# Sequence variants of a minibinder against a ribonuclease P protein

The target is the ribonuclease P protein component from Flavobacteriaceae.

Target sequence: MNQKFGKKDRLKSKKIIDRLFIEGKSVKSYPLKLVYVPEDNSDETGLNTAVSVPKKLVKTAVQRNRIKRLMREVFRKNKYLVINQLTSSYAFMFIYISRDEISYEQLEKSMIKVLEKFNDQHKAAEKVQ

Starting binder sequence: DEDERDTESFFNDLFLIAFPSEREVRKYRRQFRRARDKKGLIRELIDIARERYGFKDFIDMDQ

A model of the two together, with the target as the first chain:
Amino acid sequence: MNQKFGKKDRLKSKKIIDRLFIEGKSVKSYPLKLVYVPEDNSDETGLNTAVSVPKKLVKTAVQRNRIKRLMREVFRKNKYLVINQLTSSYAFMFIYISRDEISYEQLEKSMIKVLEKFNDQHKAAEKVQ
Amino acid sequence: DEDERDTESFFNDLFLIAFPSEREVRKYRRQFRRARDKKGLIRELIDIARERYGFKDFIDMDQ
Repeated sequence: MNQKFGKKDRLKSKKIIDRLFIEGKSVKSYPLKLVYVPEDNSDETGLNTAVSVPKKLVKTAVQRNRIKRLMREVFRKNKYLVINQLTSSYAFMFIYISRDEISYEQLEKSMIKVLEKFNDQHKAAEKVQ
Repeated sequence: DEDERDTESFFNDLFLIAFPSEREVRKYRRQFRRARDKKGLIRELIDIARERYGFKDFIDMDQ
């Protein structure tokens, strides 16, 4: 069991949240939207990840917590699709953009697709620079 | 910010996550259209969102 995090991330979290909203780019595969931004800290392994299930779409706390848990599980199993290709660290924010619940299998298809879109999009952005 | 489409996407995300009231969303969208310093207004709105949500909904470590 990994220890829960409270170290240093309070200060970096404010900056990361600002950057996600101001500078972040996104990709979608319904019902998932991924917003991402590169991080400058190249000493750490690749991904700092958050999940959000909006109260506007999913009304009860029980349903929101279940979907959040599902999103974390599906990402954890599939994050290898992106970690092996990263040249720098990224912050990820996954947003659930549906009012409805979804099965693990359907969410996994969407997770795989959104991660593939991230791979294609961030590589194209790096070439433009 | 060089890409106006990306700015609108950020507004939609912010409003979806942090601003459940349609009246507030309409108010802030109107302010944004008229603002000369759009990045400054976005930062103000992010500060409001952070105060309302705190960091728990945005920073959920599963590494």

All structures here are computed, and every effect on binding is a prediction drawn from them, not a measurement.

## 1. R50Y

In the starting design, the first incumbent, R50 on helix 3 forms a salt bridge with target D18. The edit R50Y leaves predicted binding essentially unchanged and is not kept. The tyrosine lies against target K14 and I17, so new nonpolar contact may offset the lost charge pair.

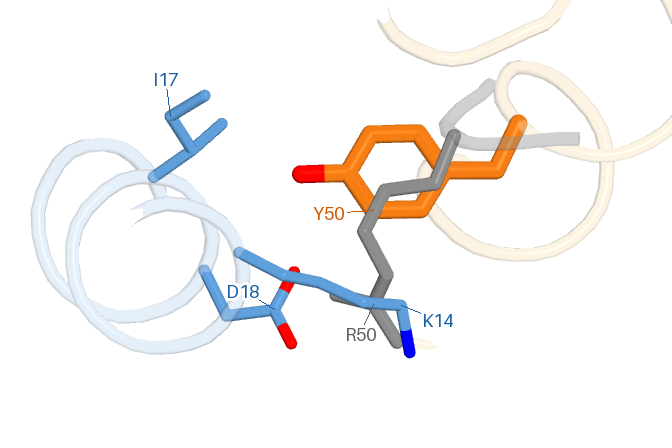
R50Y beside target K14, I17 and D18, with the old side chain gray, the new one orange and target residues blue. Here and below, any dashes link polar atoms that lie close in one sampled model; the discussion ignores those that don't recur across predictions.

## 2. F58L

F58L shrinks a binder loop residue whose ring rests on target I17 and F21. The mutant ranks level with the incumbent, which stays. Leucine only grazes target S52, while binder M61 and Q63 gain contacts with target A50 and N48, possibly compensating for the ring.

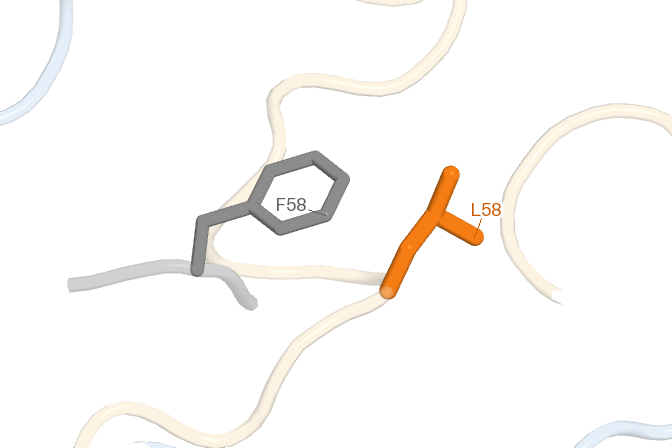
F58L, with the old binder laid onto the new pose and no target residue near enough to draw.

## 3. F10N

F10, on binder helix 1, contacts target F21, I22 and G24. With the smaller, polar side chain of F10N, the mutant scores far above the incumbent and replaces it.

Asparagine still touches F21 and G24 and adds a hydrogen bond to the G24 backbone. Elsewhere, the backbones of binder F15 and F19 bond to target K56, and binder I42 meets target F21 as F58 leaves it. An amide probably suits the accessible backbone of a loop glycine better than a phenyl ring, which offers it no polar partner.

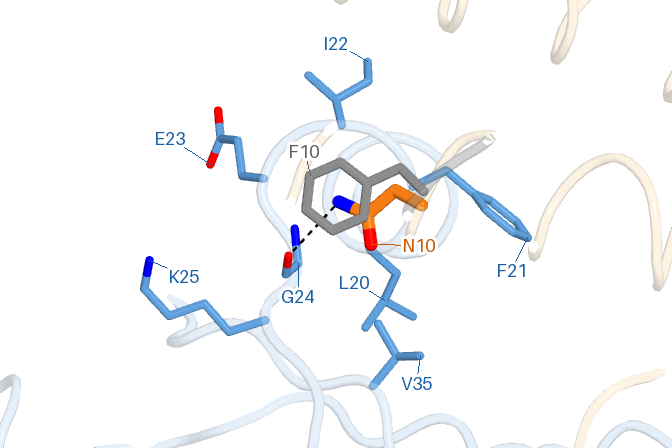
F10N among target residues including F21, I22 and G24.

## 4. L14M and I59R

L14M alters a helix 1 contact with target F21, and I59R puts a charge on a loop residue that skims target A50 and V51. Predicted binding is about the same, and neither edit is retained. Methionine preserves the F21 contact, as a flexible hydrophobic residue plausibly would, while arginine finds no lasting partner.

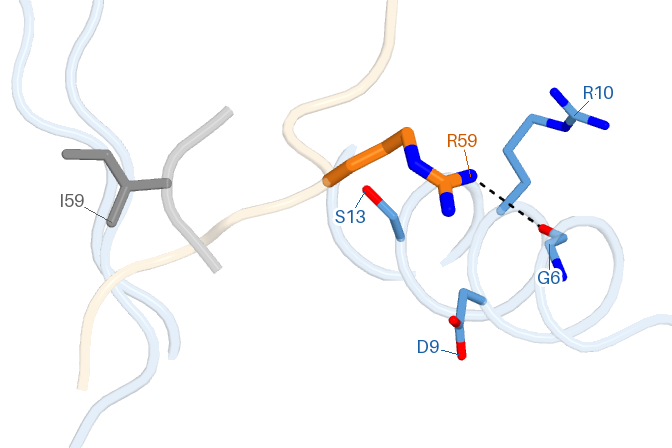
I59R near target G6, D9, R10 and S13, with the old binder laid onto the new pose.

## 5. L16M and I46K

This mutant combines L16M, at a helix 1 residue touching target P54 and L57, with I46K, at a helix 3 residue set against target D18, F21 and I22. It ranks far worse, and the incumbent stands. The mutant cannot be placed reliably on the target, so contacts offer no explanation. Burying a lysine charge against F21 and I22 is a plausible cost, but the edits are not separated.

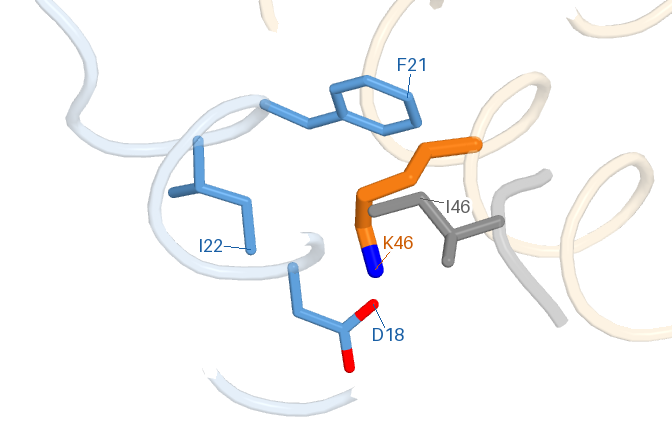
I46K with target D18, F21 and I22.

## 6. I59D and D60Y

Binder I59 lightly touches target A50 and V51, and D60, on the binder's strand, brushes target T49. Together, I59D and D60Y are computed to be neutral and are set aside. The new aspartate has only marginal contact with T49 and A50, while tyrosine leans on target N48 and T49. With both original residues loosely engaged, there may be little to lose.

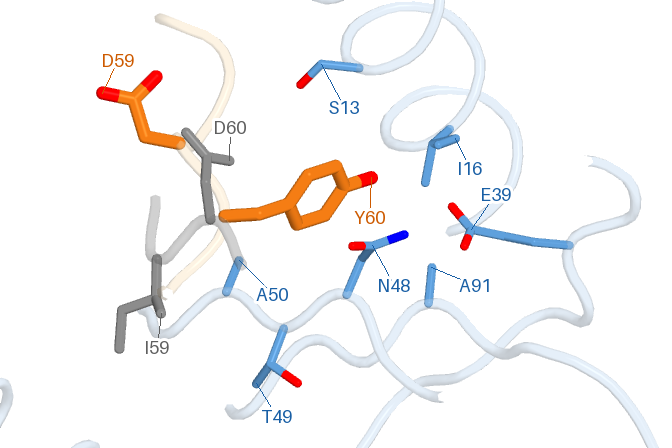
I59D and D60Y near target residues including N48, T49 and A50.

## 7. I46L and F58L

I46L reshapes the side chain facing target D18, F21 and I22, while F58L replaces a ring that now only skirts target V51 and S52. Predicted binding is improved, and both edits enter the incumbent.

L46 keeps the same neighbors, whereas L58 makes a backbone hydrogen bond to S52 and contacts target K55. The smaller loop residue may let the binder's tail settle along the target strand. However, F58L alone is neutral in the starting design, so the gain could reflect I46L, the pairing or the N10 background.

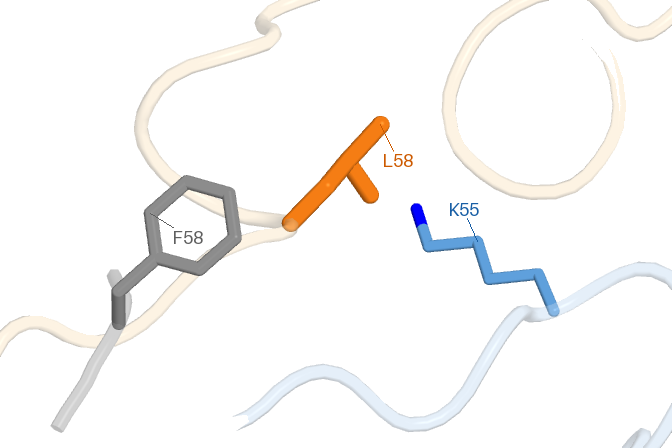
F58L beside target K55, with the old binder laid onto the new pose.

## 8. F15E and R50A

F15E changes a helix 1 residue whose backbone bonds to target K56. R50A removes a side chain that pairs with target D18 but also lies against the like-charged K14. The mutant scores alongside the incumbent and is not adopted. E15 scarcely reaches K56 and A50 loses steady contact, but a new salt bridge from binder D47 to K14 may make up the difference.

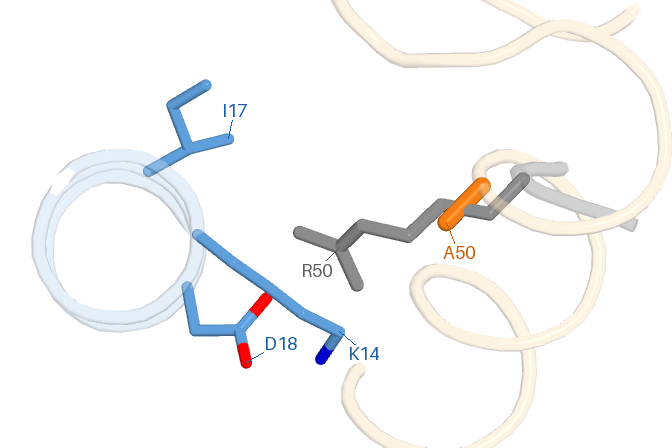
R50A with target K14, I17 and D18.

## 9. L41F

L41F enlarges a helix 3 residue that has no persistent contact with the target. The ranking hardly moves, and leucine stays. Phenylalanine also makes no lasting contact, which probably explains the indifference.

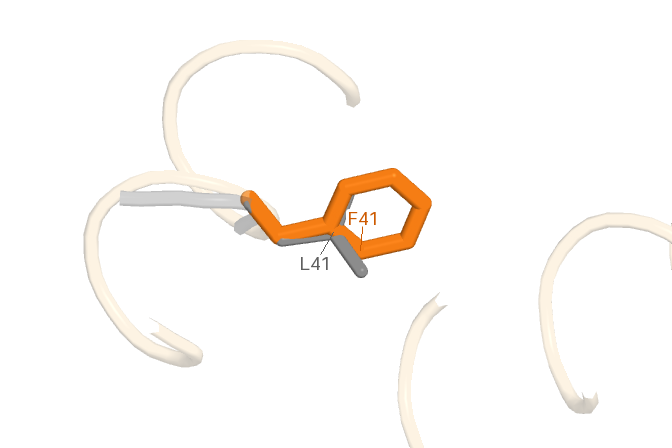
L41F, with no target residue close enough to show.

## 10. L46D

Binder L46 sits against target D18, F21 and I22, and L46D puts a carboxylate in its place. The edit is computed to be strongly unfavorable and is discarded. Aspartate gives up the packing and brings its negative charge close to D18; the backbone bonds from binder F15 and F19 to target K56 also disappear. Repulsion and lost hydrophobic burial are the likely causes, and a need for nonpolar character also fits the mutant containing I46K.

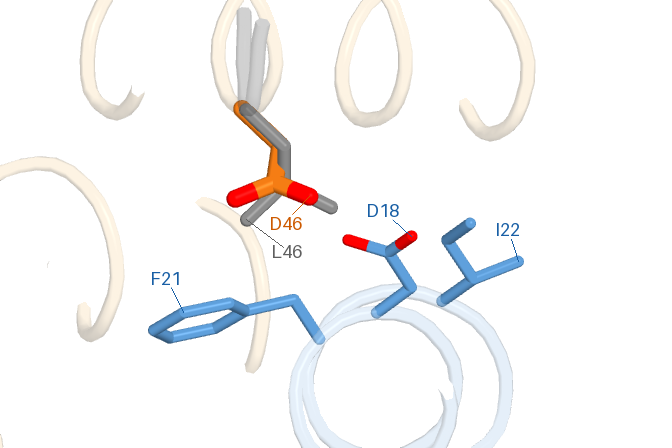
L46D with target D18, F21 and I22.

## 11. L14Y and F55Y

Binder L14 contacts target F21, and the loop residue F55 covers target I17 and F21. With L14Y and F55Y, the mutant is expected to be a much weaker binder, so the incumbent remains. Y14 still meets F21, while Y55 keeps I17, leaves F21 and hydrogen-bonds to target D18. Bulky, hydroxyl-bearing rings may fit this nonpolar patch poorly, though either edit could be responsible.

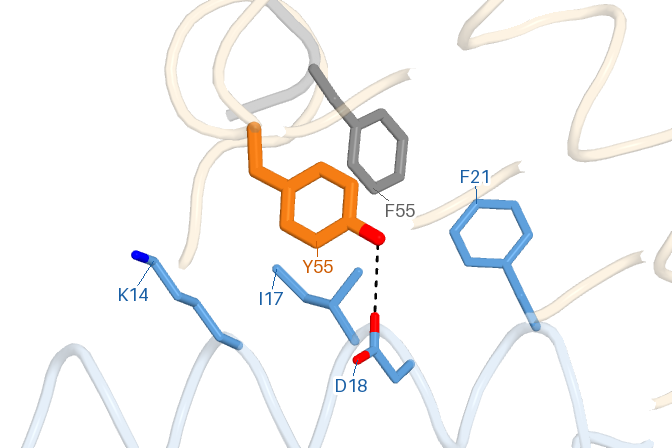
F55Y with target K14, I17, D18 and F21.

## 12. D6E

D6E lengthens a helix 1 acid that forms a salt bridge with target K25. Predicted binding is effectively unchanged, and D6 is retained. Glutamate makes only glancing contact with target G24 and K25, suggesting that the bridge contributes little.

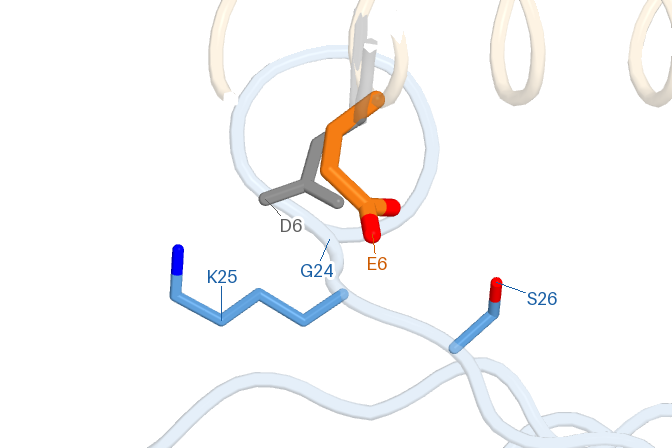
D6E near target G24, K25 and S26.

## 13. M61L

On the binder's strand, M61 touches target I17 and A50. M61L ranks about equal to the incumbent and is not carried forward. Leucine contacts target T49, V51 and R72, and its backbone bonds to that of T49, apparently exchanging one workable arrangement for another.

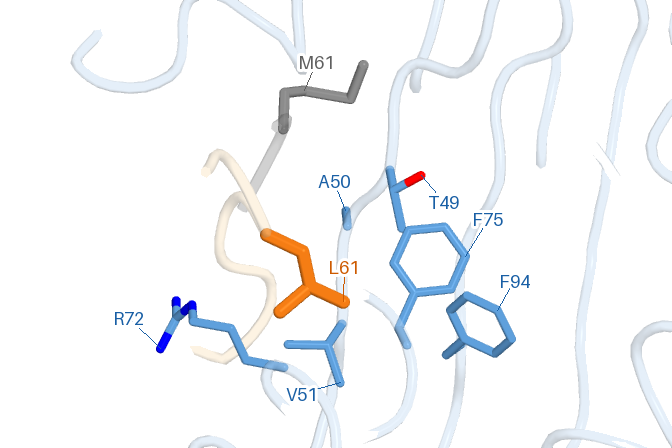
M61L near target T49, A50, V51 and R72, with the old binder laid onto the new pose.

## 14. I17Y and D60N

I17Y enlarges a helix 1 residue nestled against target F21, S52 and I95. D60N neutralizes an acid that now forms salt bridges with target K68 and R72 and a backbone bond with target V51. The mutant scores below the incumbent and is dropped.

Y17 merely brushes S52 and N60 has no stable contact, although binder D57 picks up K68. Poor accommodation of the ring and loss of the charge pairs are both credible causes.

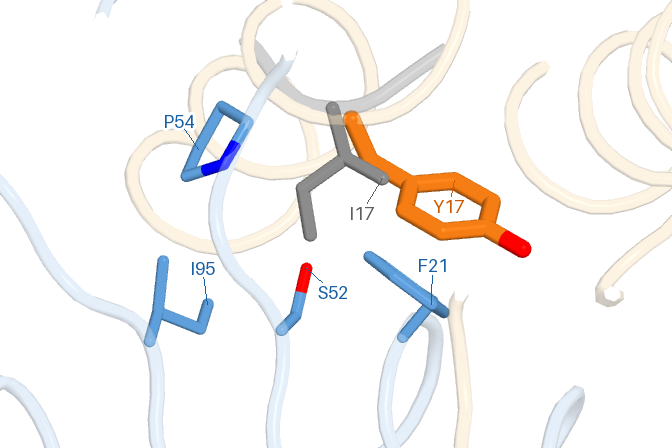
I17Y with target F21, S52, P54 and I95.

## 15. K39Y and R50F

K39Y and R50F replace two basic residues on helix 3: K39 touches target I22, and R50 lies against target K14 while pairing with D18. Predicted binding is greatly reduced, and neither edit is kept.

Y39 hardly reaches I22, F50 rests on target K14 and I17, and binder D47 pairs with K14. Because earlier mutants tolerate tyrosine or alanine at position 50, suspicion falls on K39Y or the combination, but the contacts do not explain so large a loss.

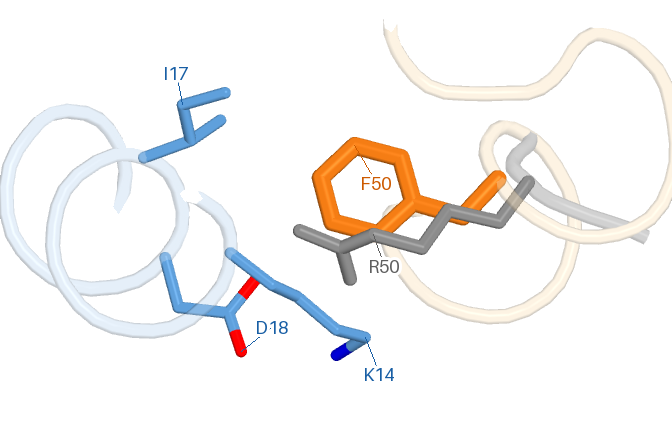
R50F with target K14, I17 and D18.

## 16. F15W and L16Q

On helix 1, F15W enlarges the residue whose backbone bonds to target K56, and L16Q adds polarity to the one touching target P54 and L57. The pair is computed to be roughly neutral, leaving the incumbent in place. W15 has no consistent partner, and Q16 only skims the target loop from P54 to L57. These contacts may therefore be dispensable.

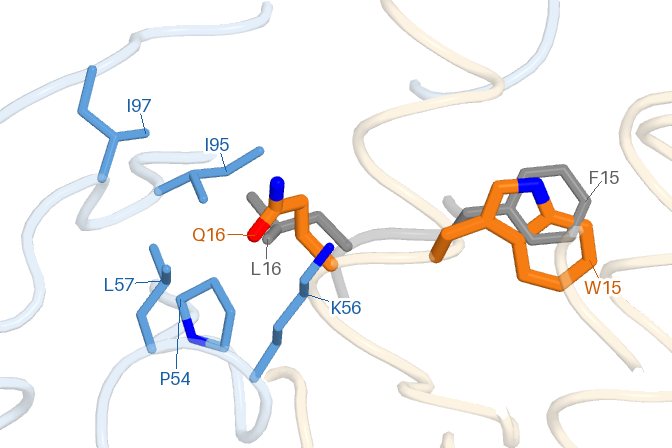
F15W and L16Q near target residues including P54, K56 and L57.

## 17. F15M and F55L

F15M and F55L remove two binder rings, the first at the backbone contact with target K56 and the second over target I17 and F21. This mutant ranks better and becomes the incumbent.

M15 preserves the backbone bond, while L55 retains only slight contact with target I17. Binder M61 gains target I16, and binder I17 loses target S52. Less bulk at position 55 might help the tail settle, but the contacts give no clear explanation, and neither edit is tested alone.

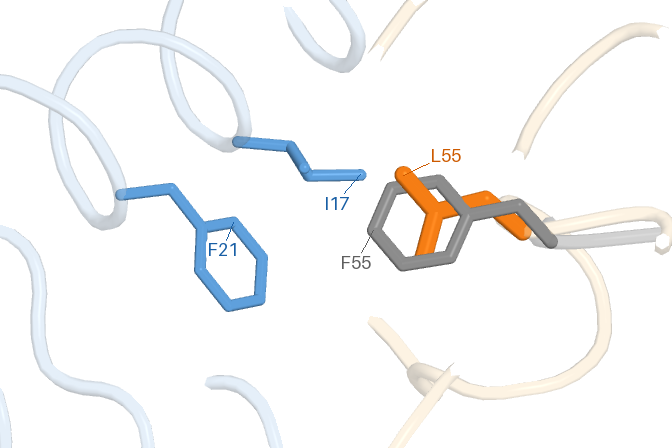
F55L beside target I17 and F21.

## 18. I17V

I17V trims a carbon from the binder residue touching target F21 and I95. The mutant scores about the same, so isoleucine stays. Valine loses F21 but holds I95, suggesting that a compact aliphatic side chain suffices here.

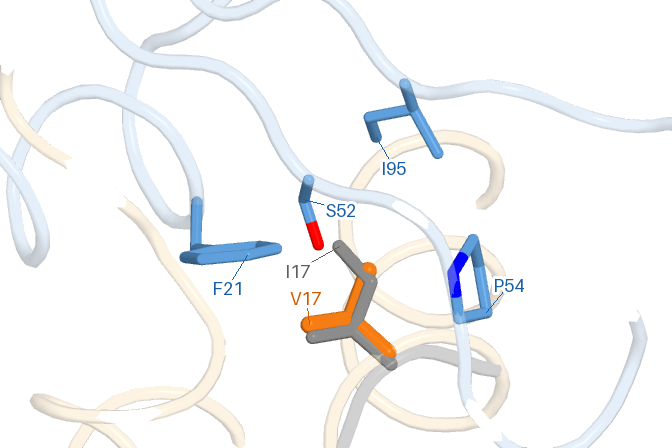
I17V with target F21, S52, P54 and I95.

## 19. I42V and R43Y

I42V and R43Y alter helix 3 neighbors that contact target F21 and I22, respectively. Predicted binding shows no clear change, and the incumbent is retained. V42 reaches both residues and Y43 stays on I22, while binder N10 gains a bond to the F21 backbone and loses its packing against target G24. Continued coverage of the hydrophobic patch probably accounts for the tolerance.

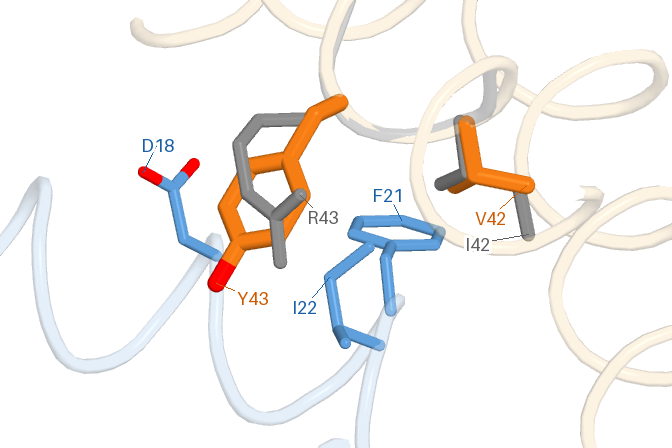
I42V and R43Y with target D18, F21 and I22.

## The final design and what the target favors

The best design overall is mutant 17, which carries F10N, F15M, I46L, F55L and F58L. It ranks far better than the start, and its interface is predicted with confidence.

Final binder sequence: DEDERDTESNFNDLMLIAFPSEREVRKYRRQFRRARDKKGLIRELLDIARERYGLKDLIDMDQ

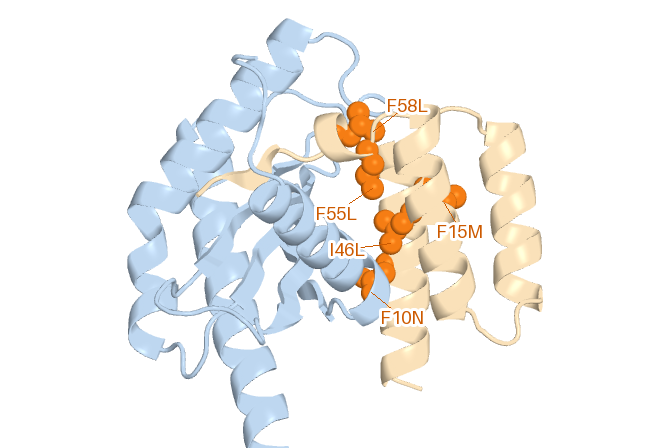
The final complex, with the target pale blue, the binder pale orange and side chains that differ from the start as orange spheres.

The predictions favor moderately sized aliphatic side chains around target F21 and I22, supplied by binder L14, I17, I42 and L46. At the edge of this patch they favor asparagine at position 10, which bonds to the target backbone and gives the only large gain traced to a single edit. Leucines at 55 and 58 and methionine at 15 belong to favorable pairs, so their individual contributions remain uncertain.

Polar contacts surround this center. Binder S9 and D13 engage target K33, E22 pairs with target K56, and K39 pairs with target E23. In the tail, the backbones of D60 and D62 bond to target V51 and T49, and the D60 carboxylate meets target K68 and R72. Binder positions 6, 41, 43 and 61 tolerate the replacements tried.

The predictions argue most clearly against charge at binder position 46, especially an acid beside target D18. On the less certain evidence of paired edits, they also disfavor tyrosines at 14 and 55, tyrosine at 17 together with loss of the acid at 60, and aromatic replacement of both K39 and R50.